Side-chain substitutions in a minibinder against a barley RNase H type-1 domain-containing protein

The site on this RNase H type-1 domain-containing protein from barley (Hordeum vulgare subsp. vulgare) poses a mixed chemical problem. An exposed strand edge offers backbone hydrogen bonds, a neighbouring helical surface is largely nonpolar, and arginines border both. A 65-residue minibinder must meet all three without burying an unpartnered charge.

Target sequence: MVPSHQGKLTANQKEEVQPKDRVQRWTKPPPGWTKLNIDGDYSEGNKTGGAGMILRDEEGQVIFSSCRYLRTCSSALEAELMACLEGISIARVWSELPMIVELDCSCAVQMIVEEGIDRSPHATLVMQLKQALGEIGEHVISHVVRSRNALADALARLGRINHRTAVWLRGIPEEVDTLCKEDSVG

Starting binder sequence: QEPKVKIEVVDMNGSDSVATFILPQGMTPEAIEIFKEMLKKDPSGKKKKKLLVILILLFFEMEEQ

Backbone model:
Amino acid sequence: MVPSHQGKLTANQKEEVQPKDRVQRWTKPPPGWTKLNIDGDYSEGNKTGGAGMILRDEEGQVIFSSCRYLRTCSSALEAELMACLEGISIARVWSELPMIVELDCSCAVQMIVEEGIDRSPHATLVMQLKQALGEIGEHVISHVVRSRNALADALARLGRINHRTAVWLRGIPEEVDTLCKEDSVG
Amino acid sequence: QEPKVKIEVVDMNGSDSVATFILPQGMTPEAIEIFKEMLKKDPSGKKKKKLLVILILLFFEMEEQ
């Protein structure tokens, strides 16, 4: 006895508002890898920024998290690139494992992975980033949507809004604890 | 008399202890010597990694200036 189904539900799906459960969430790295999430925050009004950084292992456990206040920052892109360089530098202290570096800024990812000499206003920073990446072993630089980068975003805002530069070893600040638990679900 | 950024390093180890370091403004020769001496006295452990992170944070703080 095998049940037979032939119906398709096509009409209702065309008119439905996309539900919130389609929001993409952070995912754990593969076994043997770590994942570094990076975000920059920028205020055009006073030309300040923030950096957010978090490294997690294959079980989603926090190796470190960090935020930085950038007293002078010229663009959102600059904040992102500075956050990435500092995050990689700290991560190298804690892990020799392969690393996925995730950013939610496609321009930053493209600048980092593009071959050749960067001739943008950020050329020095991009050169330093490529040198730092060359000193780590196996790595992947990846663009992700903002919903997969919520913790790093919160850390960047904490750094900028509260004028705070801090590193939490094996942990996170209380202000982002709920977001960390949400990343671990699922 | 320019105030400088305080830098915090918080160790959230399994004992739930929290350590906060409020570093003086700038990196003076005396502060550098203190960190070097701490590295010599704990060459194998967590304190070395913690001190390396402090140096990295200070490096990026100085580069921003």

All structures and binding effects described here are computed, not measured. Residue numbers above 65 always belong to the target.

In the starting design, binder Glu8, Val10 and Met12 pair with the backbone of the target strand at Thr165, Val167 and Leu169. The binder's second helix lies across target Leu85, Ser89, Ile90, Val93 and Trp94, ending near Arg68 and Arg71. Each trial modifies the incumbent, the best design so far, and is compared with it.

Trial 1 changes Leu23 to Glu, Lys50 to Ile and Phe60 to Met, and the prediction is a large gain in affinity. In the helix, Ile50 keeps the lysine's contact with target Leu169 and adds Trp94, while Met60 exchanges Ser89 for Met82 and retains Leu85 and Glu86. Loop position 23 makes no lasting contact either way. Better nonpolar packing is a plausible cause, though the contributions cannot be separated. All three substitutions enter the incumbent.

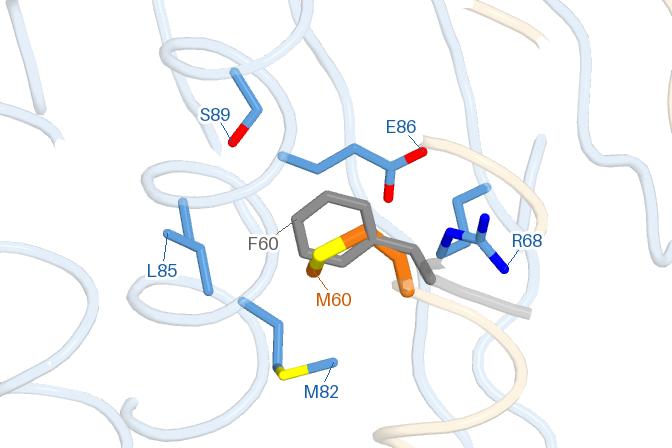
Phe60 to Met beside target Met82, Leu85, Glu86 and Ser89, with the old side chain gray, the new one orange and target residues blue. Here and below, any dashes link polar atoms that lie close in one sampled model; the text goes by what most predictions agree on, which may be fewer bonds.

Trial 2 combines Lys49 to Ala, Leu57 to Tyr and Glu64 to Phe. The predicted direction of binding is downward. Ala49 loses target Val93, and Ile50 loses Trp94. Tyr57 gains packing and a hydrogen bond to Ser66 but gives up the backbone bond to Arg68. Phe64 leaves the backbone of Arg71 and Thr72 for the surface around Met82. The new packing apparently fails to compensate, and the incumbent stands.

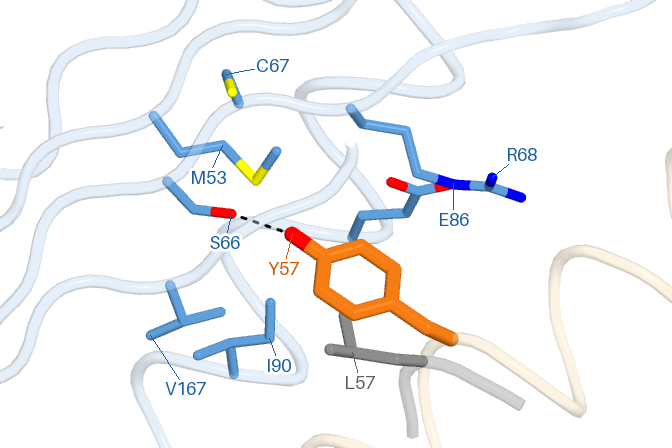
Leu57 to Tyr among target Ser66, Arg68, Glu86, Ile90 and Val167.

In trial 3, given Leu52 to Phe and Gln65 to Asn, predicted binding stays level. Phe52 rests on target Val93 as the leucine does, so the ring finds no new partner. Terminal Asn65 turns a marginal contact with Arg71 into a hydrogen bond, perhaps too exposed to matter. Neither substitution is kept.

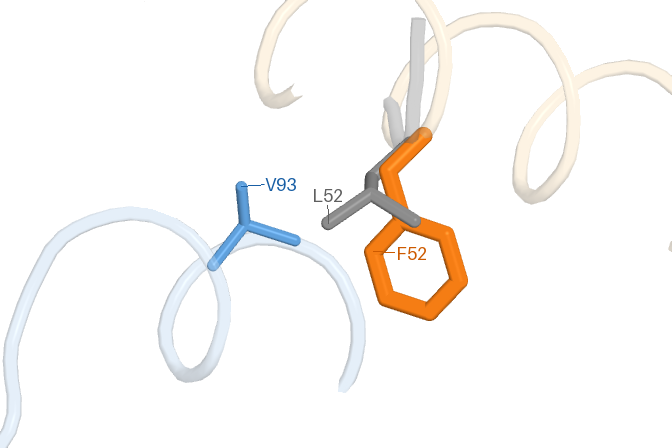
Leu52 to Phe beside target Val93.

For trial 4, with Met12 to Thr, Pro43 to Lys and Glu61 to Leu, the expected result is a large loss in affinity. No reliable pose emerges, so only the incumbent's contacts can inform. There, Met12 covers the target from Trp168 to Gly171, Glu61 forms salt bridges with Arg68 and Arg71, and Pro43 makes no stable contact. Threonine probably lacks methionine's reach, and leucine cannot pair with arginine's charge.

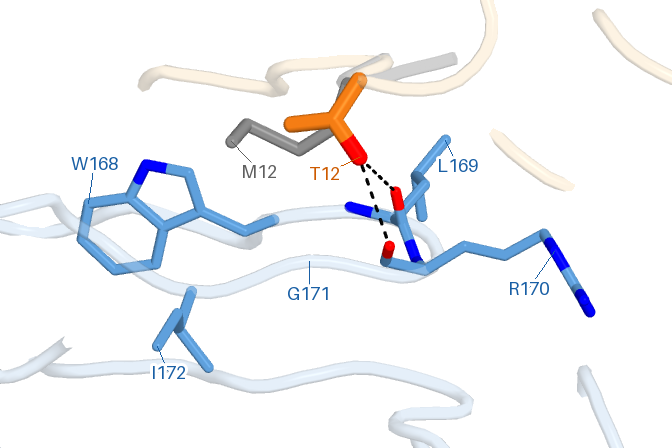
Met12 to Thr near target Trp168, Leu169, Arg170 and Gly171.

Trial 5 introduces Asp11 to Leu, Lys49 to Ile and Glu64 to Leu, and computed binding moves sharply downward. Leu11 packs more fully on target Leu169, but Ile49 and Val53 lose Val93, and Ile50 loses Trp94. Leu64 abandons the backbone bonds to Arg71 and Thr72 and contacts Met82, which Met60 no longer reaches. The helix seems less well seated, and the variant is dropped.

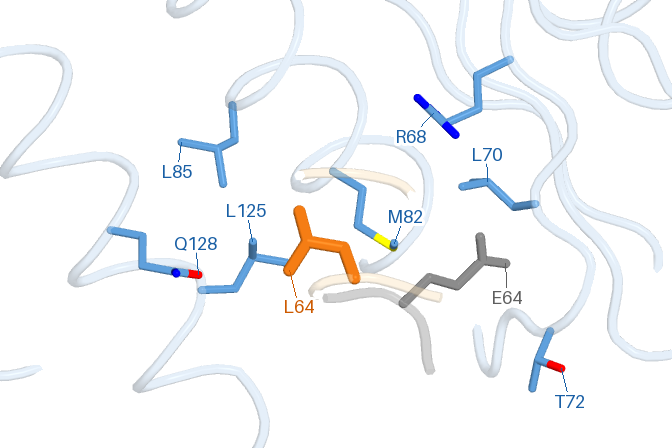
Glu64 to Leu near target Leu70, Thr72 and Met82.

With Glu2 to Asp, Val9 to Tyr and Glu61 to Tyr in trial 6, predicted binding drops steeply. Asp2 preserves a salt bridge to target Arg71. On the strand, Tyr9 extends beyond Leu169 to Trp94 and Val167, while Ile50 loses Leu169, suggesting competition for space. Tyr61 merely packs on Arg71, forfeiting both of the glutamate's salt bridges. The incumbent is retained.

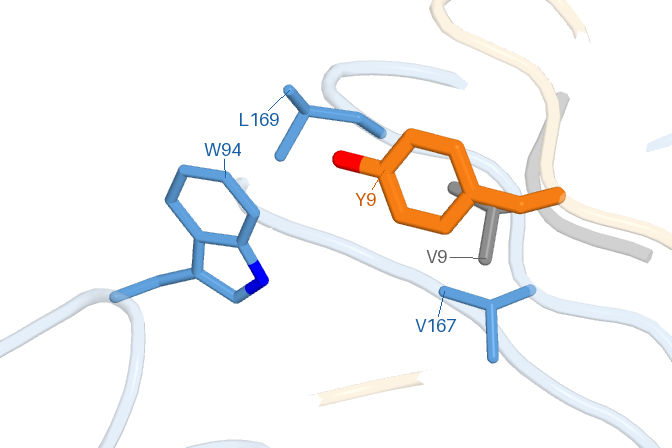
Val9 to Tyr beside target Trp94, Val167 and Leu169.

Trial 7 pairs Val53 to Thr with Ile56 to Val, for a probable gain in modelled affinity. Thr53 keeps target Val167 and replaces packing on Val93 and Trp94 with a hydrogen bond to Trp94. Threonine has nearly valine's shape, and its hydroxyl may satisfy the indole NH. The smaller Val56 still contacts Ser89 and Ile90. The pair, not tested separately, is carried forward.

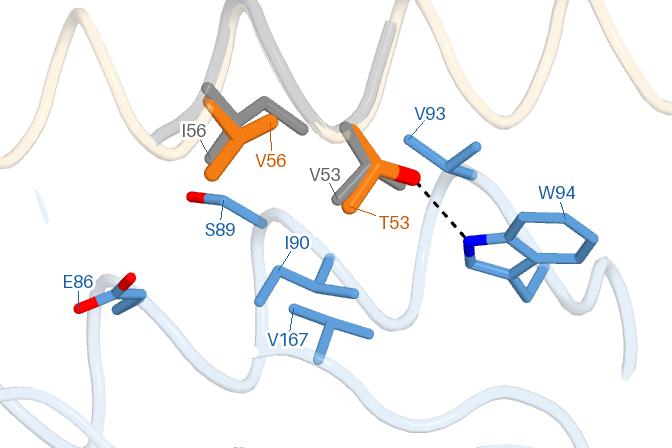
Val53 to Thr and Ile56 to Val against target Ser89, Ile90, Val93, Trp94 and Val167.

Trial 8 makes Val10 to Ile, Glu63 to Asp and Glu64 to Ala, with no predicted shift in either direction. Ile10 preserves the strand pairing and the packing on target Trp168. Asp63 loses the hydrogen bond to Gln128, and Ala64 gives up the contacts from Leu70 to Thr72, only grazing Met82. These helix-end bonds appear dispensable, unless Ile10 offsets their loss. The incumbent remains.

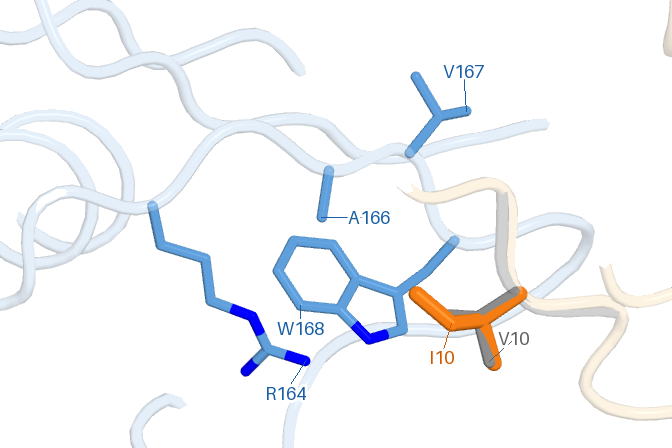
Val10 to Ile beside target Ala166, Val167 and Trp168.

Given Ile50 to Glu and Thr53 to Ser in trial 9, expected binding falls greatly, and the complex cannot be modelled with confidence. Glutamate would put a charge where Ile50 packs on target Trp94 and Leu169. Serine retains a hydroxyl but lacks the methyl that may support Thr53's packing on Val167. Both substitutions are discarded.

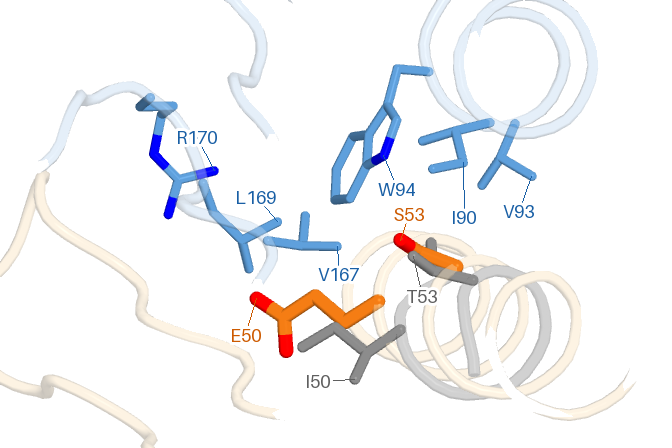
Ile50 to Glu and Thr53 to Ser near target Trp94, Val167 and Leu169.

Trial 10 changes Ile7 to Gly and Phe59 to Leu, and the prediction is a loss in affinity. Gly7 no longer packs on target Thr165, and its flexibility may loosen the strand. Leu59 loses only faint contacts with Leu85 and Gln128. Elsewhere, Ile50 loses Leu169, and Glu64 loses Leu70 and Thr72. The incumbent holds.

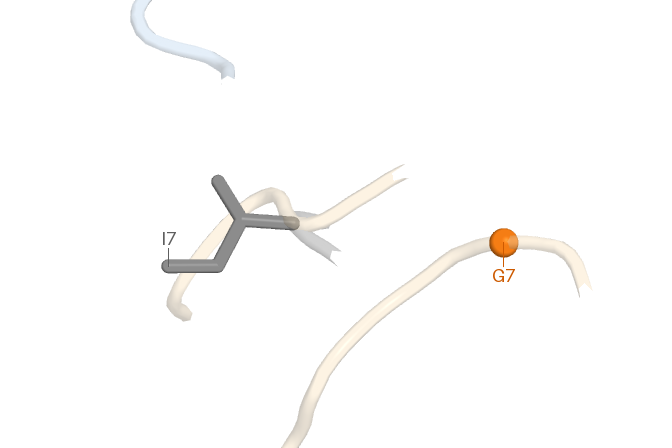
Ile7 to Gly, with the old binder laid onto the new pose and no target residue close enough to draw.

Trial 11 combines Pro3 to Asp, Glu8 to Ser and Thr53 to Phe. Predicted binding moves far downward, without a dependable pose. Pro3 has no regular target contact, but Ser8 cannot reproduce the salt bridge to Arg164. Phe53 removes the hydroxyl bonded to Trp94 and probably crowds a space suited to valine or threonine. None is kept.

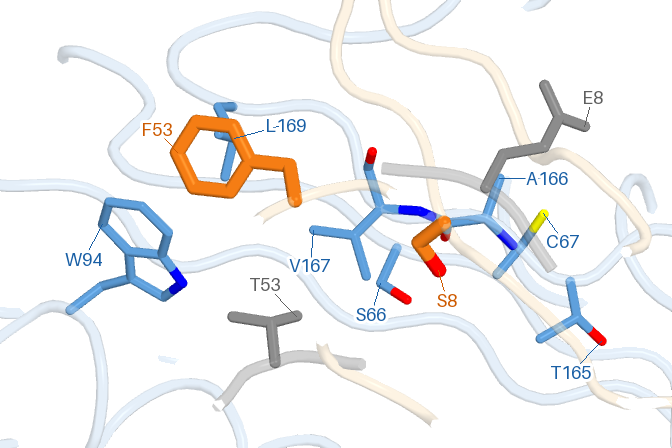
Glu8 to Ser and Thr53 to Phe, laid onto the earlier design's pose near target Trp94, Thr165, Ala166 and Val167.

In trial 12, with Val56 to Leu, Phe59 to Leu and Glu61 to Asp, computed binding drops sharply. Leu56 keeps target Ser89 but loses Ile90, and Leu59 makes no lasting contact. Asp61 bridges both Arg68 and Arg71, so lost charge pairing is not the explanation. Met60 loses Met82 and Glu63 loses Gln128, hinting that the helix fits less well. The variant is set aside.

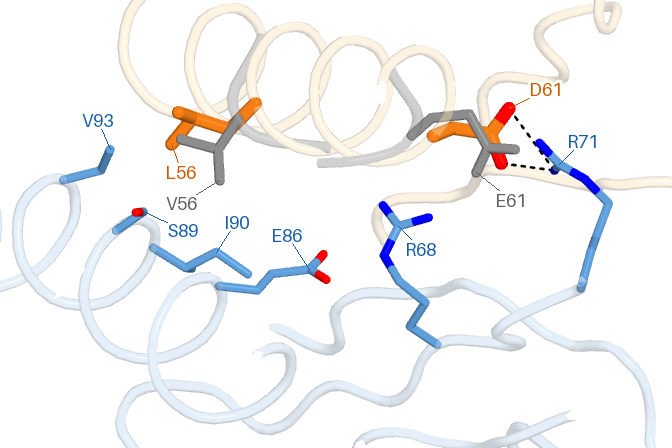
Val56 to Leu and Glu61 to Asp near target Arg68, Arg71, Ser89 and Ile90.

For Val10 to Tyr and Lys49 to Arg in trial 13, the expected effect is weaker affinity. Tyr10 maintains the strand pairing and target Trp168 contact while adding a hydrogen bond to Arg164. Arg49 packs on Val93 and Trp94 like the lysine. Although Ile7 loses Thr165, the contacts offer little explanation. The incumbent stays.

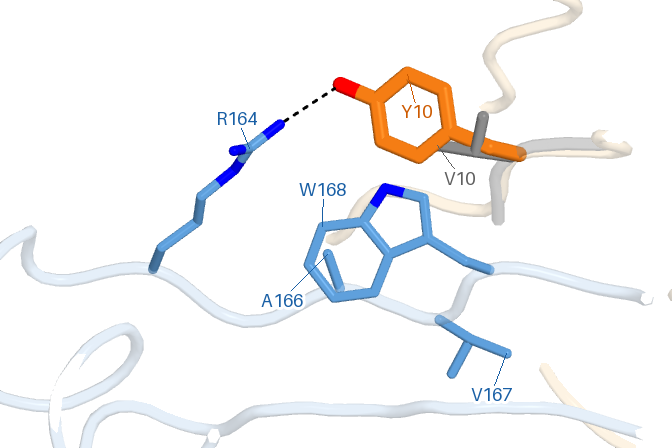
Val10 to Tyr beside target Arg164, Ala166 and Trp168.

Trial 14 introduces Lys49 to Ile, Leu57 to Trp and Glu64 to Ile. The modelled direction is steeply downward, and the binder's placement is uncertain. Tryptophan may be too bulky where Leu57 meets target Arg68 and Val167. Ile49 may lack the reach to span Val93 and Trp94, and Ile64 puts a hydrophobe where glutamate meets polar backbone. The set is rejected.

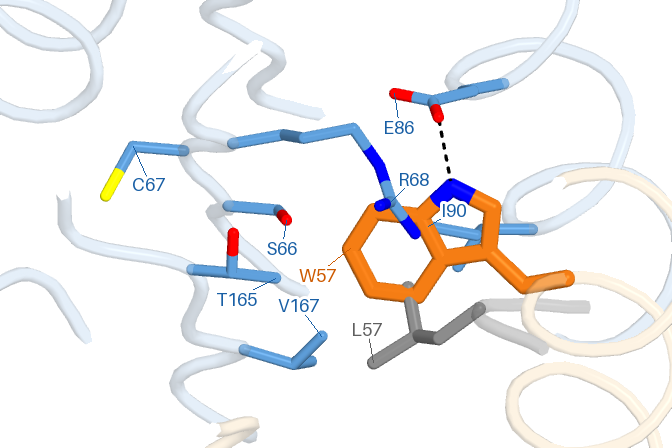
Leu57 to Trp among target Ser66, Arg68, Glu86, Ile90 and Val167.

Given Glu8 to Asp and Glu61 to Lys in trial 15, predicted binding falls markedly. Asp8 keeps the strand pairing and the salt bridge to target Arg164 but loses Ala166. Lys61 gives up the bridge to Arg68 and brings positive charge near Arg71, while binder Lys46 approaches Arg170. Repulsion is a likely contributor, and neither substitution is retained.

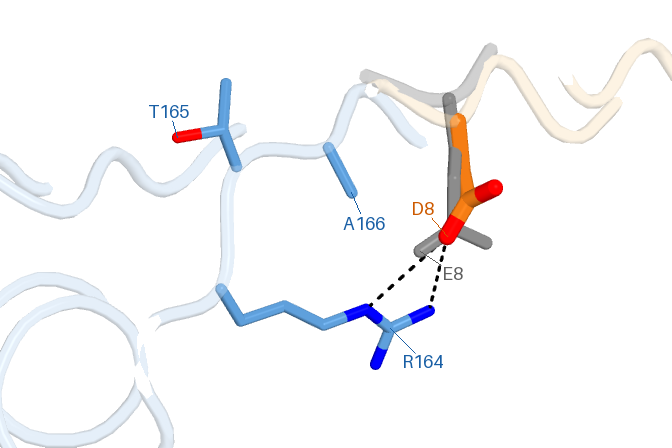
Glu8 to Asp beside target Arg164, Thr165 and Ala166.

Trial 16 makes Val10 to Ile, Ile22 to Ala and Glu64 to Asn, and the prediction is a gain in affinity. Ile10 repeats the valine's contacts, and loop position 22 stays off the interface. Asn64 keeps target Leu70 and the backbone bonds to Arg71 and Thr72 and bonds further to Thr72, although Glu63 loses Gln128. An amide, able to both donate and accept hydrogen bonds, plausibly suits this loop, but its effect is not isolated. All three join the incumbent.

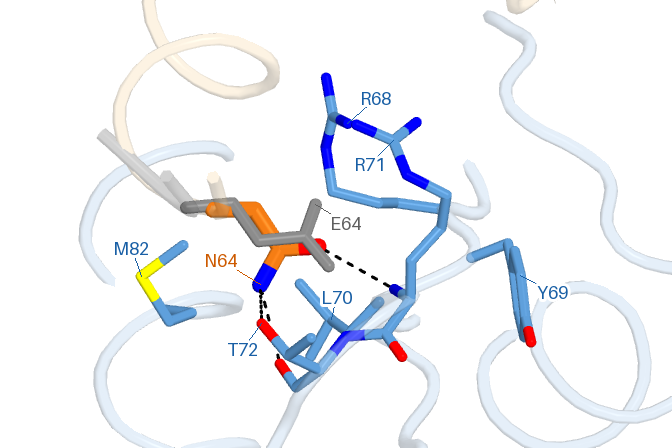
Glu64 to Asn beside target Leu70, Arg71 and Thr72.

Trial 17 combines Ile7 to Glu, Ile50 to Trp and Phe59 to Met. Expected binding moves strongly downward. Glu7 loses target Thr165, and Met59 loses a slight contact with Gln128. Trp50 adds Val167 to Trp94 and Leu169, but the pose shifts and Glu8 detaches from Arg164, Thr165 and Ala166. The large indole may pry the strand away. The incumbent is unchanged.

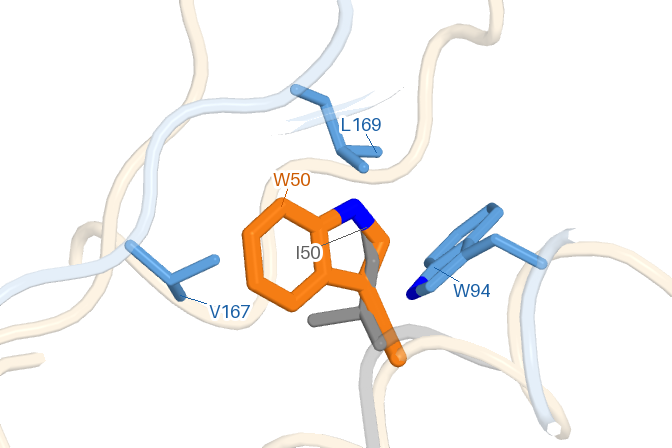
Ile50 to Trp against target Trp94, Val167 and Leu169.

With Ile10 to Glu, Leu57 to Glu and Glu63 to Asp in trial 18, predicted binding drops heavily, and no trustworthy pose results. Charges replace the side chains that pack on target Trp168 and Val167, probably at a cost in desolvation. Glu63 only grazes Met82 and Gln128, making it a less likely cause. None is adopted.

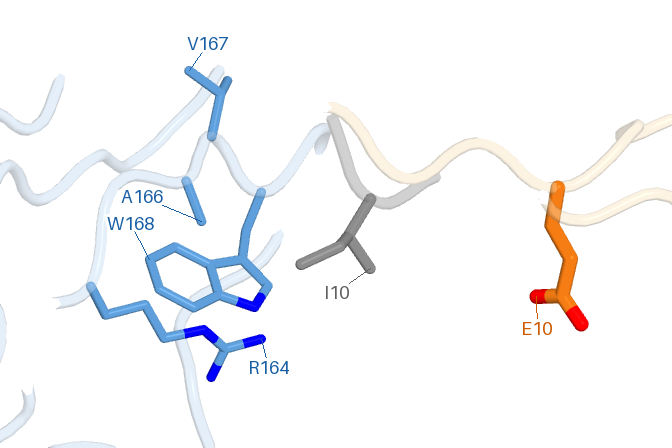
Ile10 to Glu, laid onto the earlier design's pose near target Arg164, Val167 and Trp168.

The best design overall comes from trial 16 and accumulates the substitutions of trials 1, 7 and 16. Its interface is modelled with confidence, and its predicted binding is far better than the starting design's.

Final binder sequence: QEPKVKIEVIDMNGSDSVATFAEPQGMTPEAIEIFKEMLKKDPSGKKKKILLTILVLLFMEMENQ

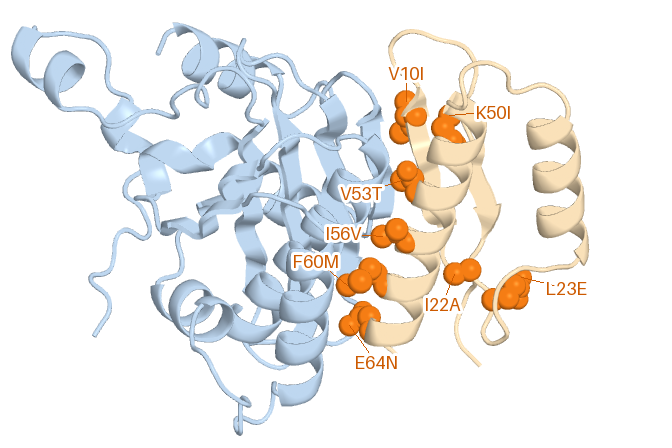
The whole final complex, with the target pale blue, the binder pale orange and side chains that differ from the start as orange spheres.

Because every trial changes several residues, preferences at single positions remain inferences. Along the binder strand, the predictions favor intact backbone pairing at positions 8, 10 and 12, with glutamate at 8 for target Arg164, valine or isoleucine at 10 for Trp168, and Ile7, Val9 and Met12 supplying nonpolar cover.

On the binder helix, they favor moderately sized packing residues: Ile50 against Trp94 and Leu169, Val56 against Ser89 and Ile90, Leu57 against Val167, and Met60 against Met82 and Leu85. Lys49 spans Val93 and Trp94, Thr53 offers Trp94 a hydroxyl, Glu61 pairs with Arg68 and Arg71, and Asn64 bonds to the loop at Thr72. Position 52 appears tolerant of a larger ring.

The predictions disfavor sets that place aromatics at binder positions 9, 10, 50, 53 or 57, acidic residues at 7, 10, 50 or 57, bulky hydrophobes at 64, or positive charge beside the target's arginines.